Client: The target is a bacterial DUF1285 domain-containing protein, and the binder is a nanobody.

Target sequence: MTETDTKDMAPCLIFIDKEGVWHHKGVEMVRRDFIRLFYQNMELDPDGCYVINWGGKPCYVEVEDTAFVVRNVHYVEDSKGEEDRFVLSLSDDTNEDLMPETLYVGDNNVMYCSVKNAVFPARFNRTAYYELVKHIEEKNDSYYLPVSGRDYEIKGISE

Starting binder: DVQLVESGGGSVQAGGSLRLSCAASGKTISSLVFGWFRQAPGKEREGVAAGSSIGDRTYYADSVKGRFTVSLDNAENTVYLQMNSLKPEDTALYYCAATVIYGAALFRPESYDYWGQGTQVTVSS

Folding the sequences together gives this model.
Amino acid sequence: MTETDTKDMAPCLIFIDKEGVWHHKGVEMVRRDFIRLFYQNMELDPDGCYVINWGGKPCYVEVEDTAFVVRNVHYVEDSKGEEDRFVLSLSDDTNEDLMPETLYVGDNNVMYCSVKNAVFPARFNRTAYYELVKHIEEKNDSYYLPVSGRDYEIKGISE
Amino acid sequence: DVQLVESGGGSVQAGGSLRLSCAASGKTISSLVFGWFRQAPGKEREGVAAGSSIGDRTYYADSVKGRFTVSLDNAENTVYLQMNSLKPEDTALYYCAATVIYGAALFRPESYDYWGQGTQVTVSS
């Protein structure tokens, strides 16, 4: 049994496009309960391969950009205004706090972060990007996200 | 600019231990993702261990799992690779590498922007 080599692993016959839409054998998957379950059993190996490991029978997933997509961003302040955060709505139908230190802009001018305790990269869709950008500030030819009393540099867009 | 300097290599007998250090400058290690790679003569550079100071992304190659451990020291801005139960096939030039991109494929050398010069590890039978 090969432990990390996708060349020996069966395909799931699943394709996830850049918007986080799942397809099985070219047909859009519409059962959200199956999609959520598959996300819960997803792994990303160190060679960059996405694997669904269900029932001890792993298979690889074809992913156009990232398997997880940030579909919305919600800014939240605590009652005293001292601890604020951004809550992400993800393509697996879950929410979690943004880890601002993981923000970057890729070569395609798309914003990304990492999710699930920094295990998976996540592409921002257009809606999520526009909501986050309302909070981005420029300082000294670099861009920052101010949150929780700190300025987090957004990597990849320094000029 | 990030600079990485490896140290701690040397010669040991099979079954021995070594601890490699990778001292970083230019950025704190809390803002970096690290990879340890090795290259034996005539072979491609291969990923050995990788991780970061945040999140759950710590990985080891199967050939070293259970024997090698990555750790970090924020105060010294240094990453360590503890290598126990060394075997002759672990003989290689070992490199520390770093990137600022958390979504990178951790065992792909192309994912890393910064590299050290390497430190030699030789394990005799």

Consultant: All structures and outcomes here are computed, coming from predicted complexes judged at their interface rather than from measurements.

Client: Numbering sequentially along each chain, the first step is Asp56Trp + Arg57Lys + Leu106Val in the binder. Asp56 hydrogen-bonds to target Asn117, Arg57 rests on target Ala118 and Val119, and Leu106 lies against target Pro46, sharing a backbone hydrogen bond. What happens to affinity?

Consultant: Predicted affinity falls sharply, and no reliable complex emerges. Bulky tryptophan may disrupt the polar contact with Asn117, though any of the changes could be responsible. The starting design remains the running best.

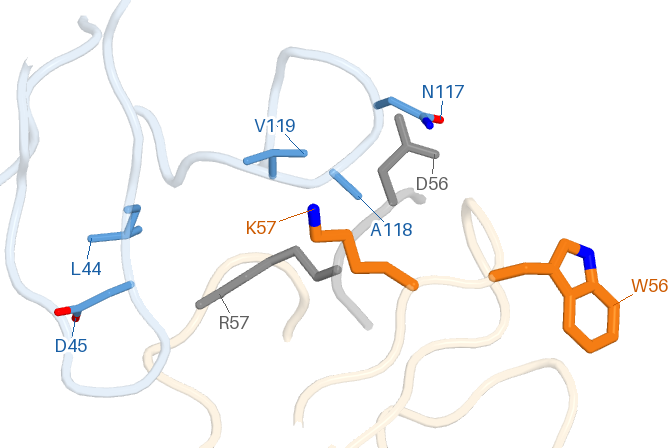
Binder Arg57Lys and Asp56Trp near target Asn117, Ala118 and Val119, with old side chains gray, new ones orange and target residues blue. Throughout, dashed lines are the polar contacts of just the one model drawn; some don't hold up in repeat predictions, and the text doesn't count them.

Client: In the binder's CDR3 loop, Val100 touches target Lys155, Tyr102 touches target Thr102, and Ala105 touches target Asp47. Give me a call on Val100Glu + Tyr102Met + Ala105Lys: keep, cut, or indifferent?

Consultant: Keep; predicted binding improves, making this the running best. Glu100 forms a salt bridge with Lys155, Met102 meets target Ala118, and Lys105 lies against Asp47. Binder Tyr59 gains contact with target Leu44 and Asp45, while binder Arg108 loses its hydrogen bond to Asp47's backbone. The new charge pair is a plausible reason, but the changes share the credit.

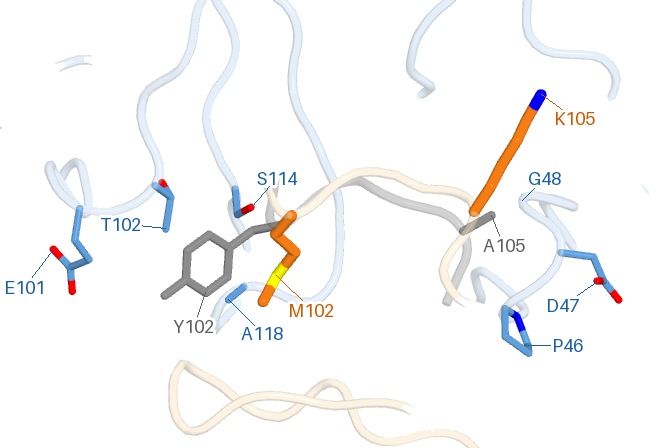
Binder Tyr102Met and Ala105Lys near target Asp47, Thr102 and Ala118.

Client: Binder Arg57 now touches target Val119, and binder Ala104 touches target Leu44. Is Arg57Lys + Ala104His likely to make the binder stickier?

Consultant: Yes, it is predicted to be stickier, and both changes carry forward. Lys57 makes no lasting contact, but His104 nestles against target Leu44, Ser114, Phe120 and Pro121, hydrogen-bonding to Ser114 and the backbone of Ala118. Its ring probably fills space that alanine leaves empty while satisfying polar neighbors. Binder Arg108 regains its bond to Asp47, although binder Asp56 and Tyr59 lose backbone bonds to the target.

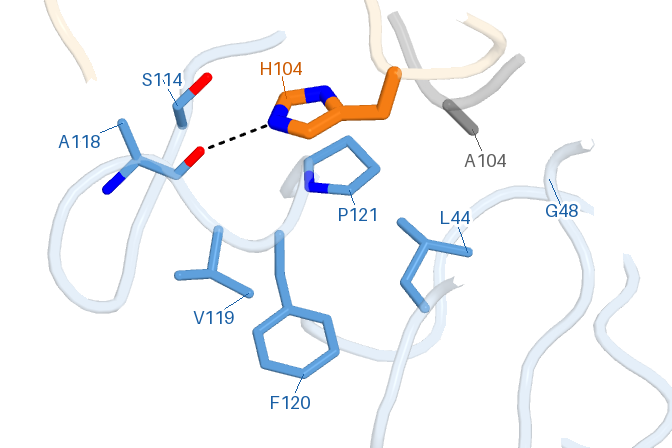
Binder Ala104His among target Leu44, Ser114, Ala118, Phe120 and Pro121.

Client: Binder Ile101 sits against target Tyr104, Lys155 and Gly156. Binder Phe107 covers target Pro46 and bonds to it backbone to backbone. Is Ile101Arg + Phe107Leu better, worse, or the same as the running best?

Consultant: Much worse in the prediction, with no dependable placement on the target. Arginine would bring positive charge near Lys155, and leucine would remove an aromatic face from the proline ring. Either could hurt.

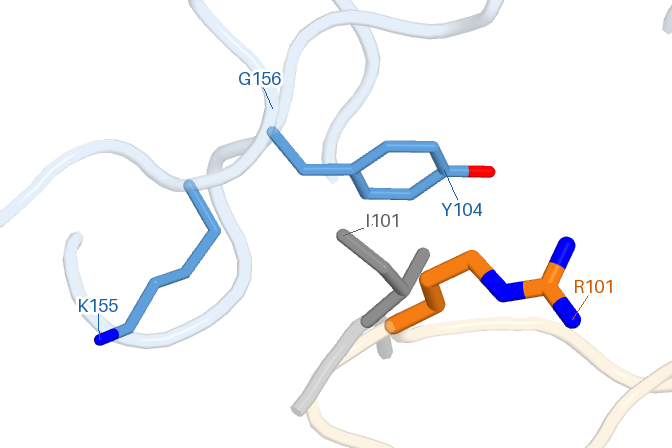
Binder Ile101Arg laid onto the earlier design's pose, beside target Tyr104, Lys155 and Gly156.

Client: Binder Gly55 grazes target Asn117 and Ala118, Lys105 now only brushes target Pro46, Asp47 and Gly48, and Leu106 contacts Pro46, including through its backbone. Report the expected outcome of Gly55Pro + Lys105Arg + Leu106Tyr.

Consultant: Binding is expected to be severely impaired, and the docking becomes uncertain. Proline might deny the CDR2 loop a shape that glycine allows, but this step cannot single out a cause.

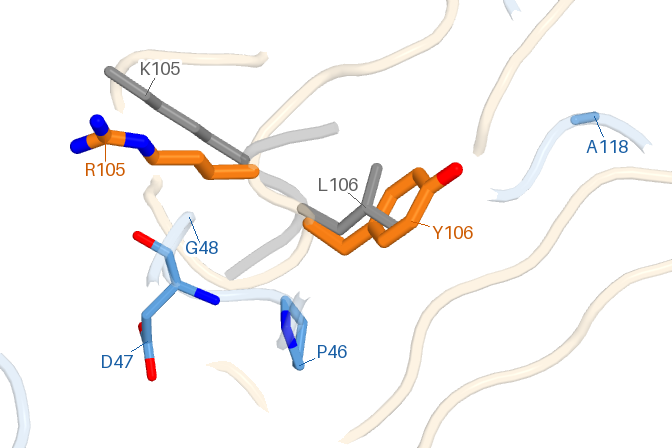
Binder Lys105Arg and Leu106Tyr laid onto the earlier design's pose, near target Pro46, Asp47 and Gly48.

Client: Binder Met102 now touches target Thr102, with Ile101 and Leu106 placed as before. What happens to affinity with Ile101Arg + Met102Tyr + Leu106Pro?

Consultant: Computed affinity drops steeply, leaving no trustworthy complex. Tyr102 merely restores the starting residue, so the others are more suspect. Arg101 again risks charge repulsion, and proline lacks the amide hydrogen that the backbone bond to target Pro46 may need.

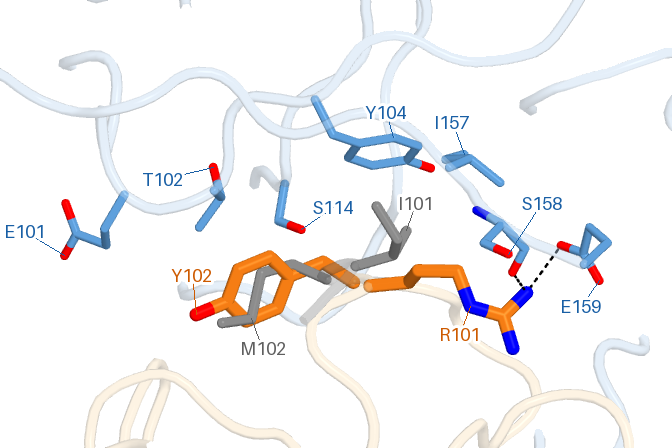
Binder Ile101Arg and Met102Tyr near target Glu101, Thr102 and Tyr104.

Client: What is your call on Ile101Leu + Phe107Glu, where the binder meets target Tyr104 and Pro46, respectively?

Consultant: Cut; predicted binding worsens greatly, and the binder finds no convincing position. Leucine is a mild substitution, though differently branched. Glutamate seems the harsher change, replacing a ring on Pro46 with negative charge near target Asp45 and Asp47.

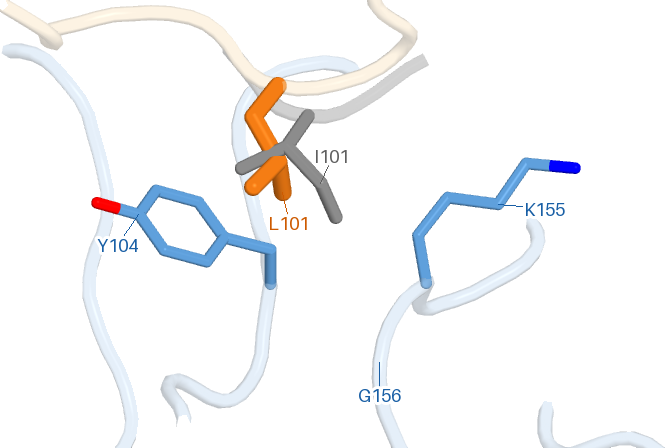
Binder Ile101Leu laid onto the earlier design's pose, beside target Tyr104, Lys155 and Gly156.

Client: Binder Gly55 skims target Asn117, while His104 occupies the site around target Ser114 and Phe120. Is Gly55Arg + His104Arg likely to be stickier?

Consultant: No, it is modelled as far less sticky, without a credible bound arrangement. Long, charged arginine probably cannot reproduce histidine's compact fit and hydrogen bonds, though losing the glycine may also matter.

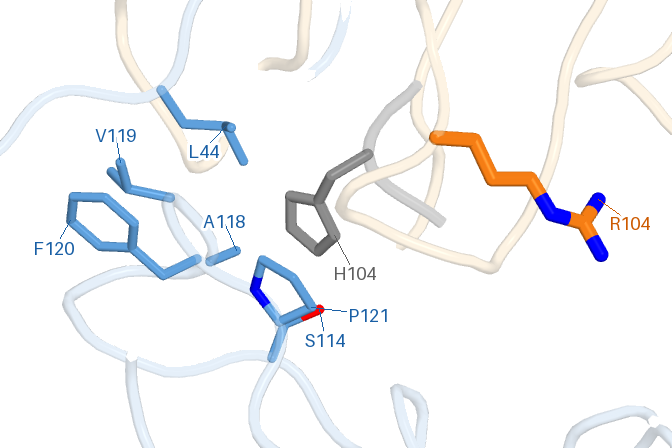
Binder His104Arg near target Leu44, Ser114, Phe120 and Pro121.

Client: Neither binder Phe34, in CDR1, nor Thr58, in CDR2, makes steady contact with the target. Is Phe34Leu + Thr58Arg better, worse, or the same?

Consultant: Better, by prediction, so it becomes the running best. Neither new residue holds on to the target either, and the contacts do not explain the gain. An indirect effect on how the loops are supported is possible.

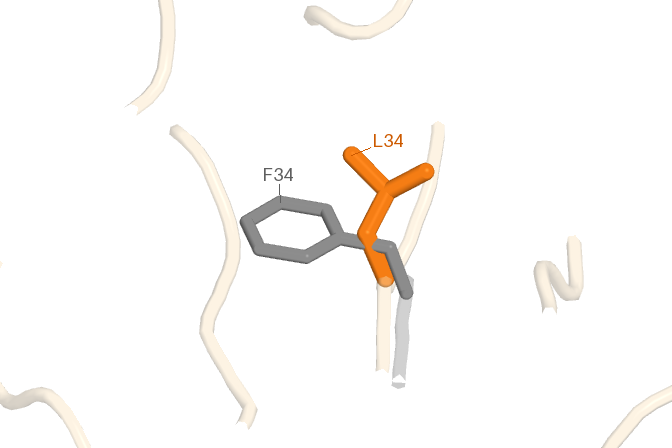
Binder Phe34Leu, with no target residue close enough to be drawn.

Client: Binder Gly103 lightly touches target Tyr104. Leu106 and Phe107 bond to target Pro46 through their backbones, and Phe107 also rests on it. What do you expect from Gly103Arg + Leu106Tyr + Phe107Trp?

Consultant: Predicted binding is comparable to the running best, which stays. Arg103 still only skims Tyr104, while Tyr106 and Trp107 both lie against Pro46 and preserve the backbone bonds. Binder His104 trades its hydrogen bond to target Ala118 for one to Val119, and Met102 shifts from target Thr102 to Ala118. Larger rings appear tolerable here, so Tyr106 is a less likely culprit in the fifth step.

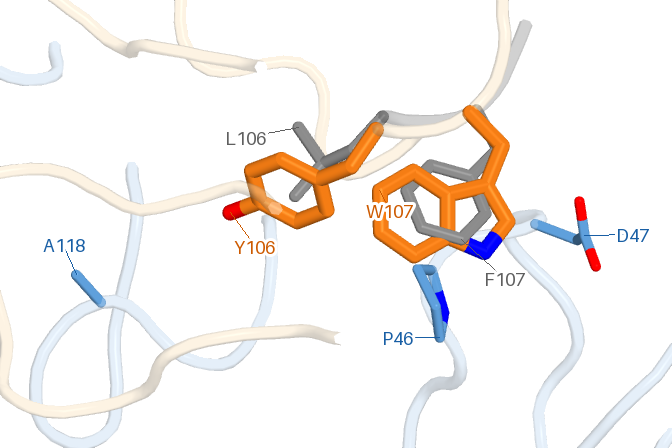
Binder Phe107Trp and Leu106Tyr near target Pro46, Asp47 and Ala118.

Client: Binder Tyr59 and Phe107 both rest on target Pro46, and Lys105 brushes that same loop. What happens to affinity with Tyr59Trp + Lys105Arg + Phe107Tyr?

Consultant: Predicted affinity falls a long way, and the complex is no longer well defined. Each change looks conservative, but enlarging several side chains around one small loop may crowd it.

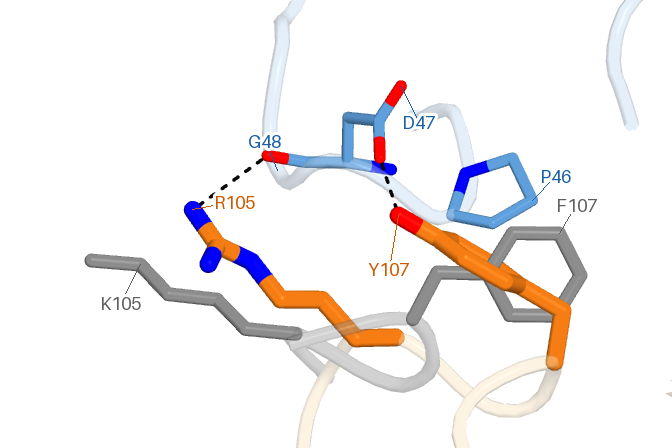
Binder Lys105Arg and Phe107Tyr beside target Pro46, Asp47 and Gly48.

Client: Binder Gly55 is by target Asn117, Tyr59 on target Pro46, and Met102 on target Thr102. Keep or cut Gly55Ala + Tyr59Arg + Met102Phe?

Consultant: Cut; modelled binding is far weaker, with no settled pose. Arg59 gives up a ring against proline, Phe102 is stiffer than methionine, and even alanine restricts a glycine's backbone. Their effects cannot be separated.

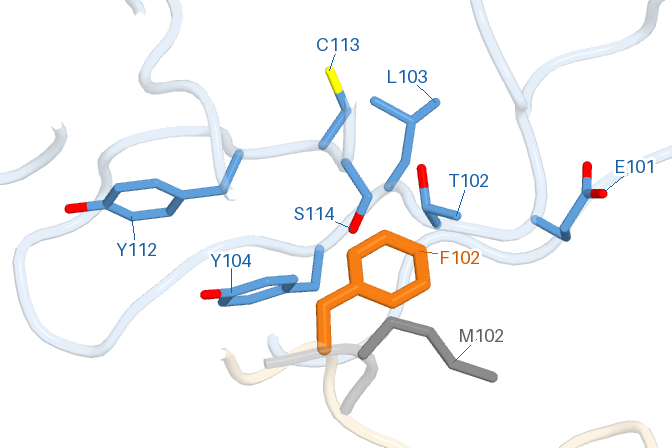
Binder Met102Phe laid onto the earlier design's pose, near target Glu101, Thr102 and Tyr104.

Client: Is Gly55Pro + His104Arg likely to be stickier? These are again the binder positions beside target Asn117 and Ser114.

Consultant: No, it is predicted to be much less sticky, and its placement is unreliable. Both the histidine's fit and the glycine's flexibility may matter, but His104Arg has only appeared alongside a Gly55 change, so the blame stays unresolved.

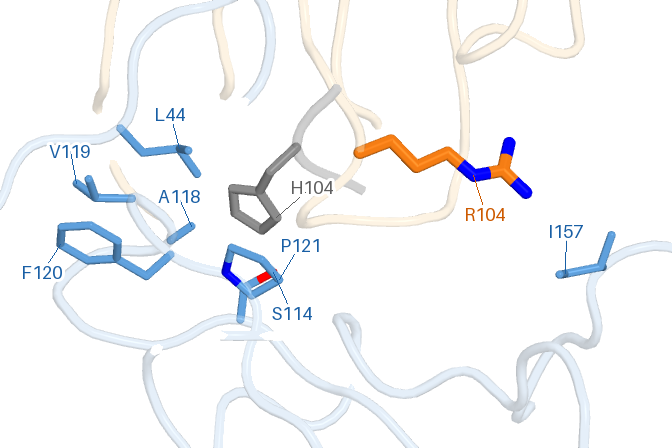
Binder His104Arg amid target Ser114, Ala118, Phe120 and Pro121.

Client: Binder Ile101 touches target Tyr104 and Lys155, and Leu106 has its backbone bond to target Pro46. How does Ile101Tyr + Leu106Phe compare with the running best?

Consultant: Predicted binding is worse. Tyr101 additionally reaches target Gly156, and Phe106 leans on Pro46. However, binder Met102 leaves target Thr102, and His104 stops resting on Ser114 and swaps its Ala118 bond for one to Val119. Similar shifts accompany the neutral tenth step, so they hardly explain the loss. Tyrosine may simply fit less well than isoleucine.

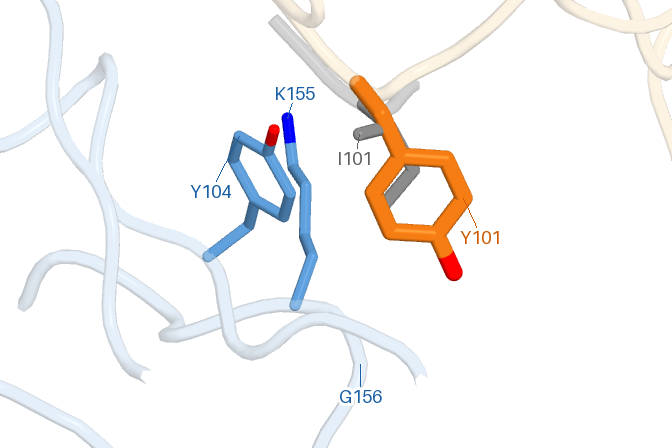
Binder Ile101Tyr beside target Tyr104, Lys155 and Gly156.

Client: Binder Ile54 touches target Glu101, and Arg108 hydrogen-bonds to the backbone of target Asp47. Report the expected outcome of Ile54Leu + Arg108Asn.

Consultant: Binding is expected to be impaired. Leu54 still meets Glu101, but Asn108 has no stable contact, probably because it is too short. Binder His104 also loses its hold on target Ser114. Those lost hydrogen bonds may outweigh a little extra packing between binder Leu106 and target Pro46.

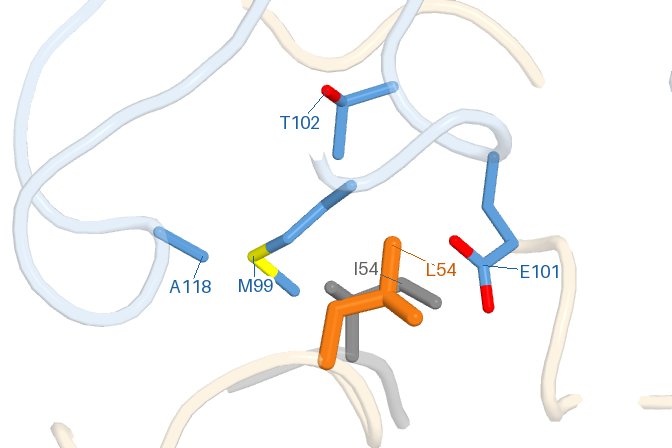
Binder Ile54Leu near target Met99, Glu101 and Thr102.

Client: Which design comes out best overall?

Consultant: The one from the ninth step, carrying Phe34Leu + Arg57Lys + Thr58Arg + Val100Glu + Tyr102Met + Ala104His + Ala105Lys. It has a confidently modelled interface and is predicted to bind far better than the start.

Final binder: DVQLVESGGGSVQAGGSLRLSCAASGKTISSLVLGWFRQAPGKEREGVAAGSSIGDKRYYADSVKGRFTVSLDNAENTVYLQMNSLKPEDTALYYCAATEIMGHKLFRPESYDYWGQGTQVTVSS

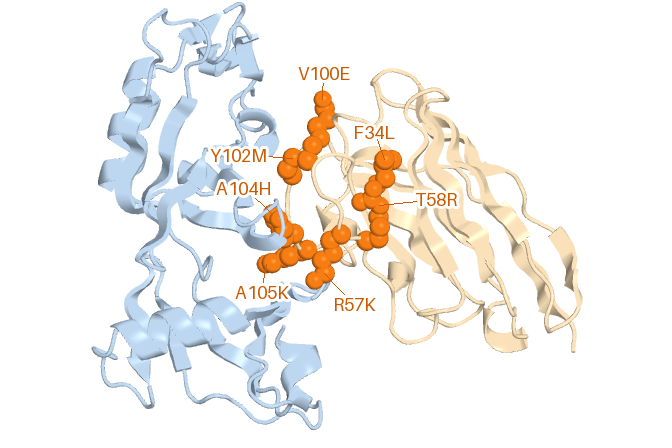
The whole final complex, with the target pale blue, the binder pale orange and side chains that differ from the start as orange spheres.

Client: What does this target want from a binder?

Consultant: The predictions favor an interface carried mainly by CDR3, although every step combines changes, so individual preferences are inferred. Binder position 100 suits an acid facing target Lys155, and 101 suits isoleucine against target Tyr104. Flexible methionine serves at 102. Position 104 favors histidine, compact and able to hydrogen-bond between target Leu44, Ser114 and Phe120.

Target Pro46 is the other anchor, with backbone bonds from binder 106 and 107 and aromatic rings at 59 and 107. Position 106 accepts leucine or tyrosine, while long Arg108 reaches the backbone of target Asp47. The pair Leu34 and Arg58 is favored without any steady target contact.

The predictions discourage combinations that replace binder Gly55, put arginine at 101, 104 or 105, place proline at 106, shorten Arg108, or strip the rings from around target Pro46.